# Mutating a minibinder against a MaoC family dehydratase

The target is a MaoC family dehydratase from Actinomycetes.

Target sequence: MSSPVGLQPPPPVGTSLPSRVICQVREEDIRIVALLLRDPNPIHYDIDEVRRLGMGDRAINQGGATMAYVMDAVVSWAGSRAHLRSIDCSFRGSVMAGDDVEVGGIVTDVRADGPDFLVTVDVWADVVGGRRAIAGTSTVVWHGGAS

Starting binder: MPWTLLAILAAANADRFRYIPDDPDEERFIITGESDDPAELERMADRIREQVREIFPDEPRLSVEIEITDDGDGDYTLRVTFIIRYDDDR

Computed backbone of the complex, before any changes:
Amino acid sequence: MSSPVGLQPPPPVGTSLPSRVICQVREEDIRIVALLLRDPNPIHYDIDEVRRLGMGDRAINQGGATMAYVMDAVVSWAGSRAHLRSIDCSFRGSVMAGDDVEVGGIVTDVRADGPDFLVTVDVWADVVGGRRAIAGTSTVVWHGGAS
Amino acid sequence: MPWTLLAILAAANADRFRYIPDDPDEERFIITGESDDPAELERMADRIREQVREIFPDEPRLSVEIEITDDGDGDYTLRVTFIIRYDDDR
């Protein structure tokens, strides 16, 4: 579906990435990821342990799974992993089973790089009605019509 | 796409996650974590090695470099670099 590299100008500073919402993170998916990663941490499946640690009353999503939401959004927006120059993010909070997670971003810099442009975006994953779980930046290469 | 599972593994063990795919012959996932207890970081490193062995038992293109450094302020930094190398068919 993606267009071939064309002569379109890069997005200007202030452009928002398409919003994505992961609705109601599923407890079963959290457990599947824990199994895939061989992750022994009980906060992903043992609600009594989550409560004991003062982390709430629902299973905690792995940070890596939450990070994957952000990476997928950036790669989809960039059109291809080949256009991705970097992702650099900090983990700031937990996502729990049942949360809705909004992934977004905004263009903060556009800079010529020979025939291409380097586009820098701030990116995030927010728990809807809650806190920011991930914040960071990404840089992508924009191929297209120079001005 | 094995990079997705590797990225999830890397980020699950991190305070900060960096992904650098701009080399045509390799990709790097870099994570860091800090602790005032270097033995804790050594245990984390051992766990990561075990996870890699279990998840990617026969992946010769994957290497993992692990470094623990003394920051000089009572903290230590664990740095783990996951490297996937590609031949000319990436």
């Amino acid at each position: 579906m993606s267009s071939p590299v064309g002569l379109q100008p890069p997005p200007p500073v202030g452009t928002s990435l398409p919003s994505r919402v992961i609705c109601q993170v599923r407890e079963e998916d959290i457990r599947i990821v824990a199994l895939l990663l061989r992750d022994p941490n009980p906060i992903h499946y043992d609600i009594d342990e989550v409560r004991r640690l003062g982390m709430g009353d629902r299973a905690i999503n792995q940070g890596g799974a939450t990070m994957a939401y952000v990476m997928d959004a950036v790669v989809s927006w960039a059109g291809s992993r080949a256009h991705l120059r970097s992702i650099d993010c900090s983990f700031r909070g937990s996502v729990m089973a049942g949360d809705d997670v909004e992934v977004g971003g905004i263009v903060t810099d556009v800079r010529a790089d020979g025939p291409d442009f380097l586009v820098t975006v701030d990116v995030w994953a927010d728990v809807v009605g809650g806190r920011r779980a991930i914040a960071g930046t990404s840089t992508v290469v924009w191929h297209g019509g120079a001005s | 796409m094995p990079w997705t599972l590797l990225a999830i593994l890397a980020a699950a063990n991190a305070d900060r996650f960096r992904y650098i795919p701009d080399d045509p012959d390799e990709e790097r996932f870099i994570i860091t974590g800090e602790s005032d207890d270097p033995a804790e970081l050594e245990r984390m490193a051992d766990r990561i090695r075990e996870q890699v062995r279990e998840i990617f038992p026969d992946e010769p293109r994957l290497s993992v470099e692990i470094e623990i450094t003394d920051d000089g302020d009572g903290d230590y930094t664990l740095r783990v670099t996951f490297i996937i190398r590609y031949d000319d068919d990436r």

Every structure and binding outcome here is computed rather than measured.

## 1. F to H at position 17

What this variant does to predicted binding, relative to the starting design, is reduce it sharply. The binder's F17, on its first strand, packs against target M67, M71 and F91 and makes a backbone hydrogen bond to C89. With histidine, no reliable complex emerges, so this greasy patch probably needs a less polar ring.

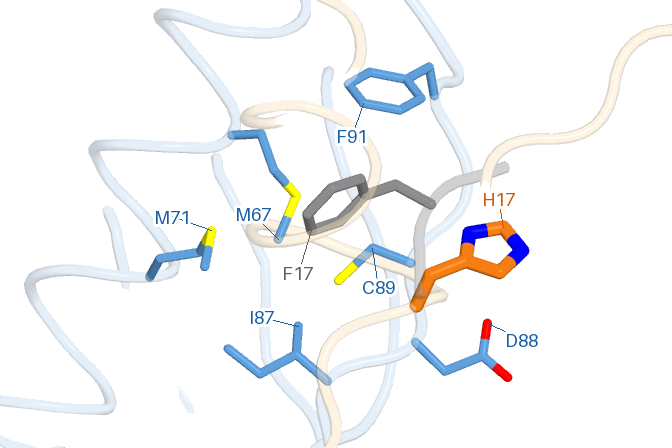
F to H at position 17, overlaid on the earlier pose near target M67, M71 and F91, with the old side chain gray, the new one orange and target residues blue. Only one of the repeated predictions is pictured each time, with dashes for its possible hydrogen bonds; the text follows the consensus of the predictions, so the two can differ.

## 2. A to S at position 7

In this variant, modelled recognition of the target is far poorer than in the incumbent. The binder's A7, in the first helix, rests on target M71, and serine leaves the docking uncertain. Burying a hydroxyl against methionine may be costly.

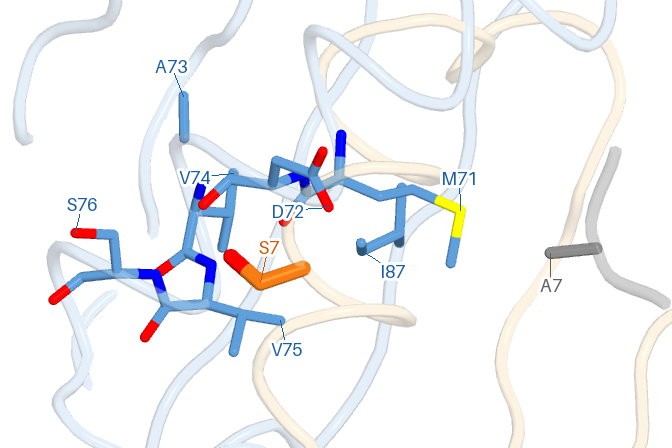
A to S at position 7, overlaid on the earlier pose near target M71 and V75.

## 3. R to W at position 16

This mutation seems to diminish predicted affinity severely. The binder's R16 forms a salt bridge from the first strand to target D88. Tryptophan cannot supply that charge, which may be why no convincing complex forms.

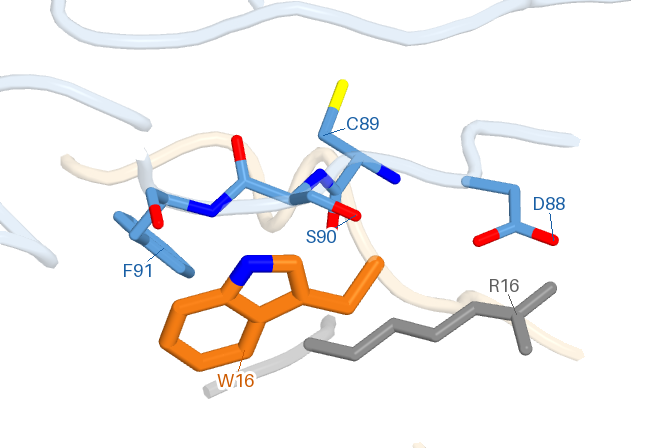
R to W at position 16, overlaid on the earlier pose beside target D88 to F91.

## 4. S to T at position 63

What this variant does to computed binding is essentially nothing. Neither residue at this spot on the binder's third strand holds a contact with the target, and serine stays.

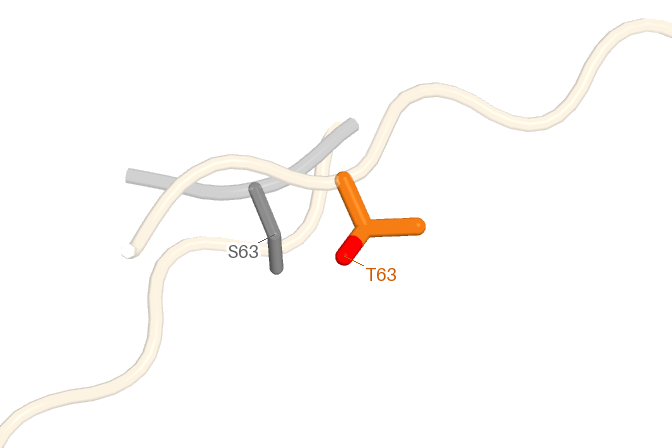
S to T at position 63, with no target residue close enough to draw.

## 5. I to W at position 55

Predicted recognition here is much poorer than in the incumbent. The binder's I55, in the second helix, sits against target L36 and L37, while the tryptophan variant has no dependable placement. Both residues are hydrophobic, so bulk or shape is the likelier problem.

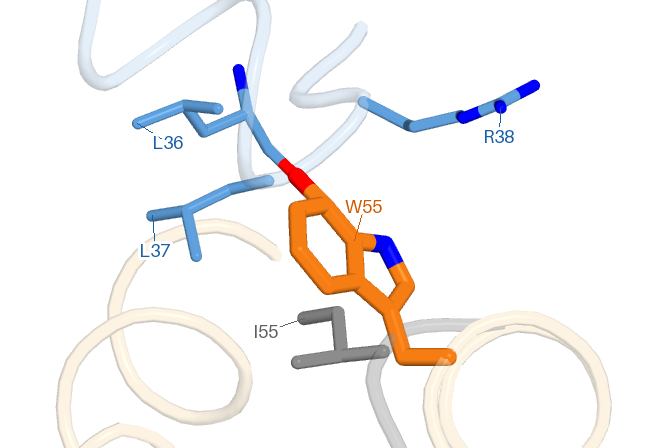
I to W at position 55, with target L36, L37 and R38.

## 6. D to W at position 15, E to D at position 27, Q to D at position 51

These mutations seem to cut predicted affinity drastically. In the incumbent, binder D15 pairs its backbone with target F91, E27 on the second strand forms a salt bridge with target R81, and Q51 in the second helix hydrogen bonds to the target's L37 backbone.

The variant cannot be placed with confidence. Aspartate has less reach than either residue it replaces and lacks glutamine's hydrogen bond donor, but no single mutation can be blamed.

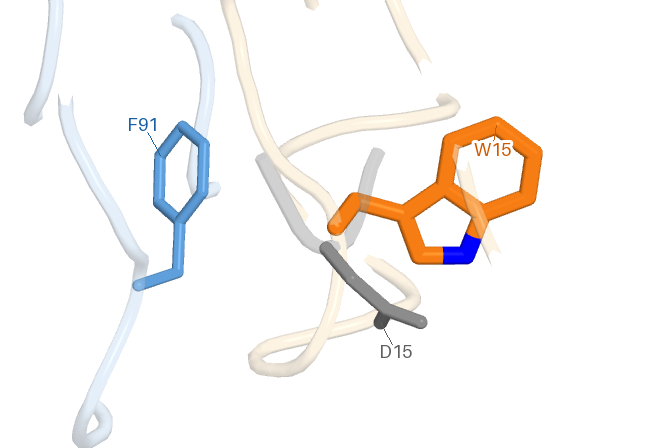
D to W at position 15, overlaid on the earlier pose beside target F91.

## 7. R to Y at position 90

The expected effect on binding is next to none. The binder's last residue has no lasting target contact as arginine or tyrosine, so the incumbent stands.

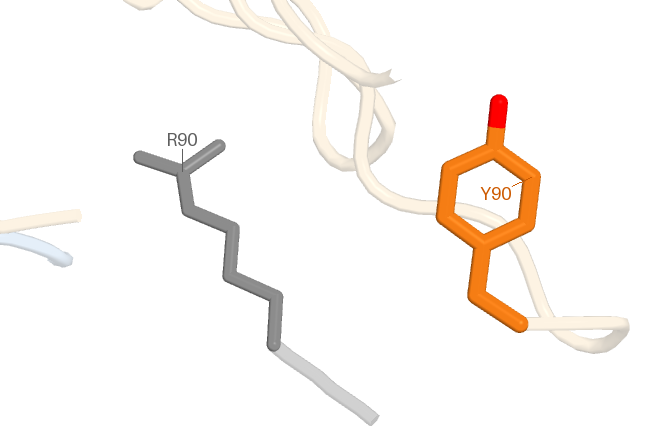
R to Y at position 90, with the old binder overlaid on the new pose and no target residue nearby.

## 8. L to M at position 5, A to Y at position 14, E to Y at position 54

Modelled recognition is far poorer than in the incumbent. Binder L5 in the first helix grazes target L36 and L37, loop residue A14 brushes target F91, and E54 in the second helix packs and forms a salt bridge with target R38.

No trustworthy complex remains. The lost charge pair or crowding by either tyrosine could be responsible.

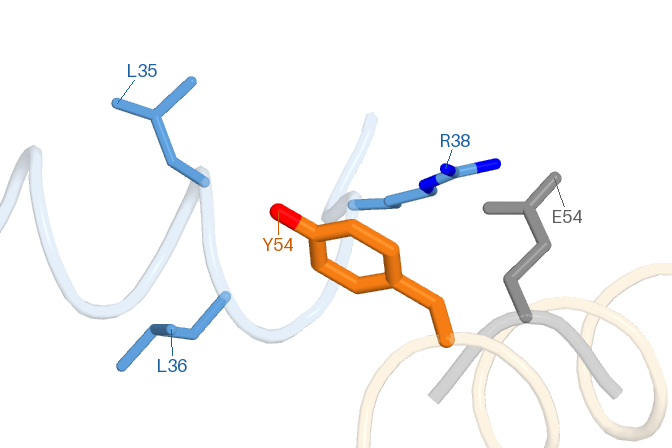
E to Y at position 54, with target L35, L36 and R38.

## 9. T to Y at position 4, A to Q at position 12, E to R at position 50

This combination seems to enhance predicted affinity. Binder T4 and E50, in the first and second helices, have no stable target contacts. Their longer replacements do: Y4 hydrogen bonds to target D72, and R50 to the backbone of target R38. In the binder's loop, Q12 keeps alanine's light touch on target L37 and G64 and also grazes D39.

The new hydrogen bonds plausibly help, though the credit cannot be divided. All three mutations enter the incumbent.

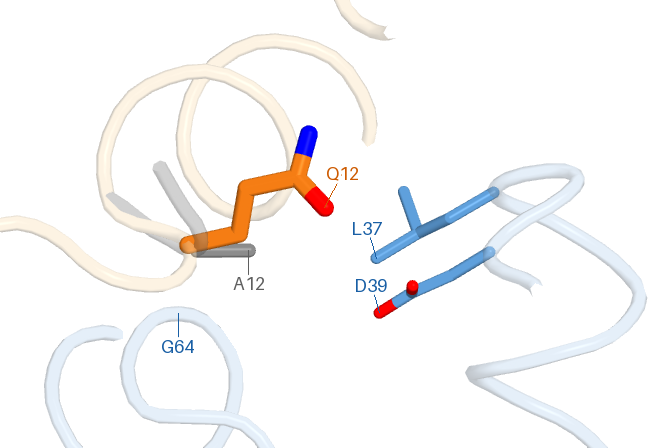
A to Q at position 12, with target L37, D39 and G64.

## 10. I to L at position 55

What this variant does to predicted binding is very little. Binder I55 now packs on target L37 and R38, and leucine does the same. Given the tryptophan result, a medium aliphatic side chain appears to suit this spot. Isoleucine stays.

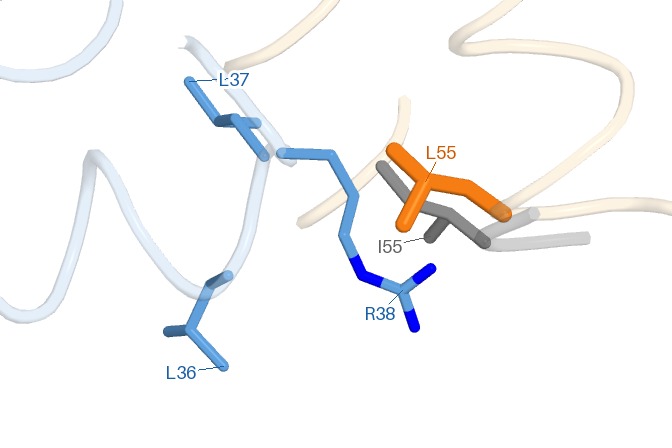
I to L at position 55, with target L36, L37 and R38.

## 11. Q to E at position 12, F to Y at position 17, R to E at position 47

Computed recognition is poorer than in the incumbent. Binder E12 engages more than glutamine does, packing on target Q62 and hydrogen bonding to H44 and the G63 and G64 backbone, but it brings a negative charge close to target D39. Binder Y17 keeps phenylalanine's contacts. In the second helix, E47 skims target R38 and P40, where arginine has no persistent contact.

Repulsion from D39 or burial of the tyrosine hydroxyl might outweigh the new bonds, though neither is tested alone. The variant is dropped.

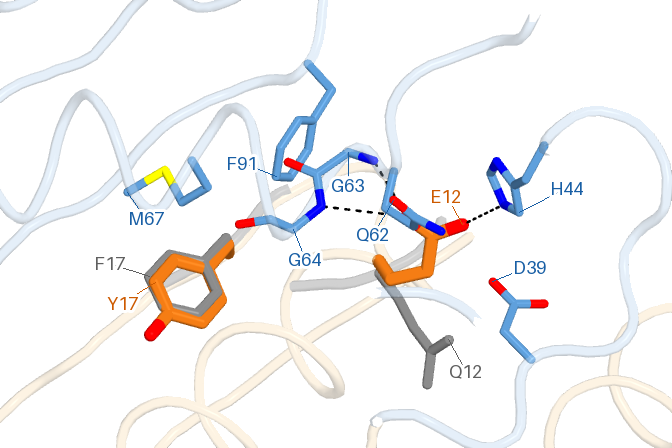
F to Y at position 17 and Q to E at position 12, with target D39, H44, Q62, M67 and F91.

## 12. A to P at position 14

Proline seems to weaken predicted affinity greatly. Binder A14 now packs on target F91, just ahead of the strand that pairs with the target. The variant has no credible docked structure, perhaps because proline restricts the backbone entering that strand.

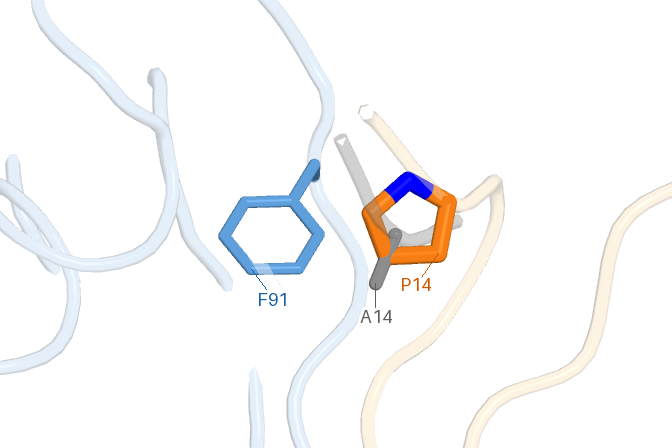
A to P at position 14, beside target F91.

## 13. E to D at position 54

Relative to the incumbent, this does essentially nothing to modelled binding. Binder E54 by now only brushes target R38. Aspartate packs against it, but binder R50 loses its hydrogen bond to the R38 backbone. The changes may cancel, and glutamate stays.

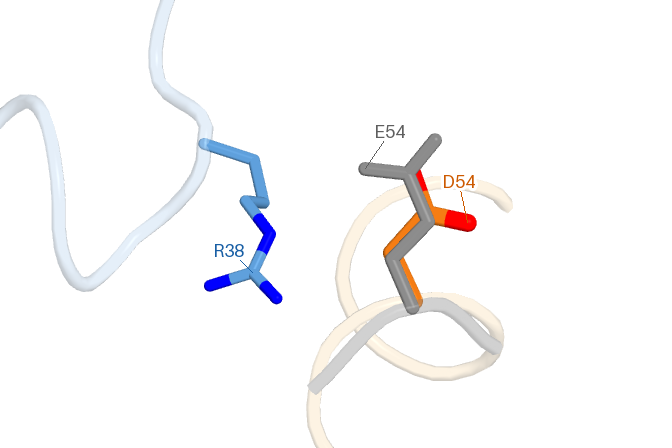
E to D at position 54, beside target R38.

## 14. I to L at position 8

Predicted recognition is about equal to the incumbent's. Binder I8, in the first helix, lies on target L37, G64 and A68. Leucine trades A68 for A65, and neighboring binder L9 comes off target L37. This looks like an even exchange, and it is not kept.

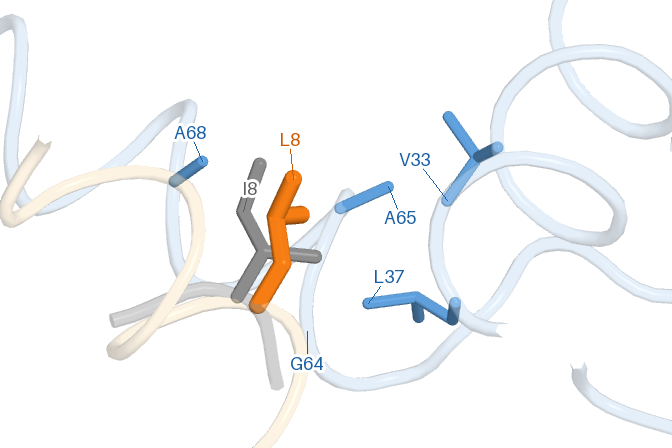
I to L at position 8, with target L37, G64, A65 and A68.

## 15. G to K at position 33

Lysine seems to enhance predicted affinity. Neither residue at this site on the binder's second strand keeps contact with the target, so contacts do not explain the gain. Replacing glycine might steady the strand. K33 is carried forward.

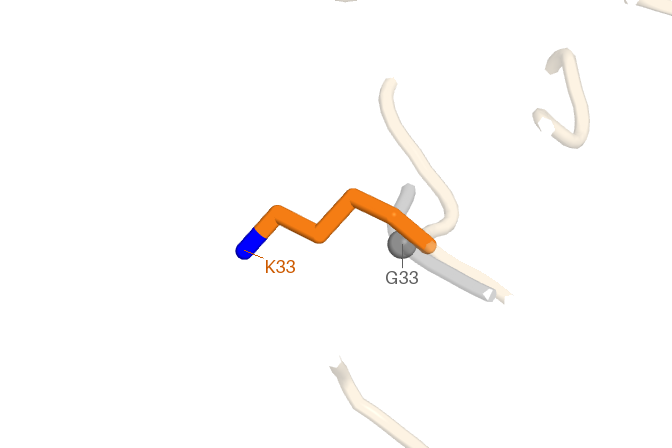
G to K at position 33, with no target residue close enough to draw.

## 16. I to M at position 8

What this variant does to computed binding is improve it. Binder I8 now covers target L37, G64, A65 and A68, as does methionine. Elsewhere, binder W3, F17 and E54 gain packing on target L84, I87 and R38 respectively, while binder L9 leaves target L37 and binder Y19 loses packing on target M71 and I87.

Flexible, unbranched methionine may settle onto these small residues better than isoleucine or leucine. M8 joins the incumbent.

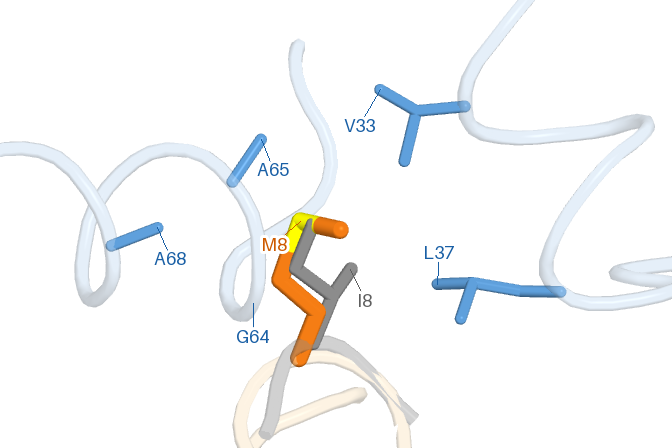
I to M at position 8, with target L37, G64, A65 and A68.

## 17. P to G at position 21

Predicted recognition is improved over the incumbent. Binder P21, in the loop after the first strand, packs on target R85, whereas glycine makes a backbone hydrogen bond to it. Glycine has the backbone NH and flexibility that proline lacks, which probably lets the strand pairing extend.

Binder Y19 also gains packing on target R85 and S86. Against that, binder E54 loses packing on target R38, and binder R90 approaches the like-charged target R85. G21 is kept.

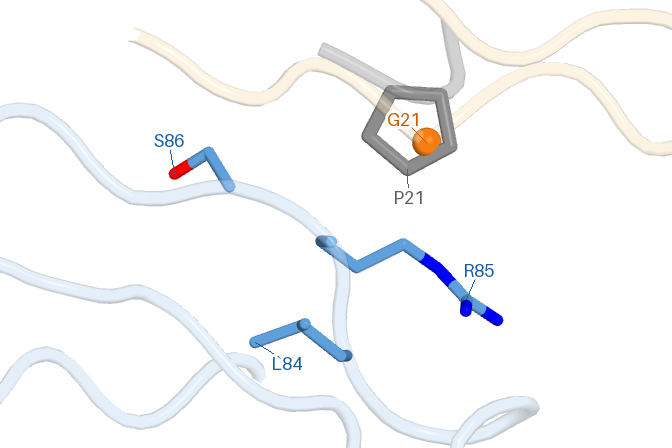
P to G at position 21, with target L84, R85 and S86.

## What this target wants from a binder

The best design overall is variant 17, which carries Y4, M8, Q12, G21, K33 and R50. It is predicted to bind far better than the start, with a confidently modelled interface.

Final binder: MPWYLLAMLAAQNADRFRYIGDDPDEERFIITKESDDPAELERMADRIRRQVREIFPDEPRLSVEIEITDDGDGDYTLRVTFIIRYDDDR

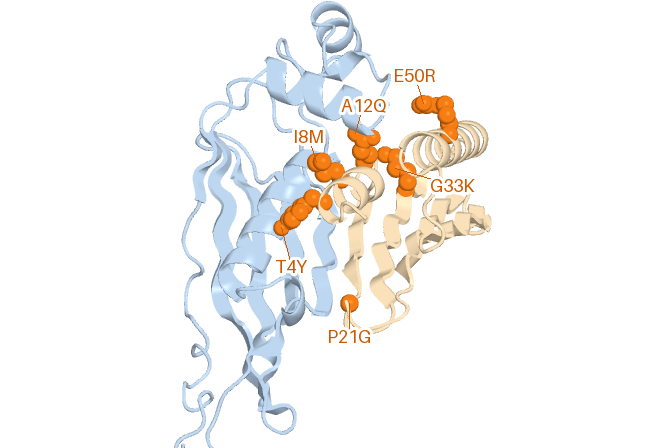
The final complex, with the target pale blue, the binder pale orange and side chains that differ from the start as orange spheres.

The predictions favor a binder strand paired with the target's, using the backbones of binder D15, F17, Y19 and G21 against target F91, C89, I87 and R85. Arginines at binder positions 16 and 18 complement target D88.

Alongside, they favor nonpolar side chains. Binder W3, A7, A11 and F17 cover the patch around target M67 and M71, M8 lies across target L37, G64, A65 and A68, and isoleucine or leucine at binder position 55 meets target L37 and R38.

Polar contacts complete the modelled interface: binder Y4 with target D72, Q12 with target D39, R50 and Q51 with the target's R38 and L37 backbone, and an acid at binder position 54 beside target R38.

The predictions argue against serine at binder position 7, histidine at 17, tryptophan at 16 or 55, and proline at 14 or 21. An acid facing target D39 is also suspect, though it appears only alongside other mutations.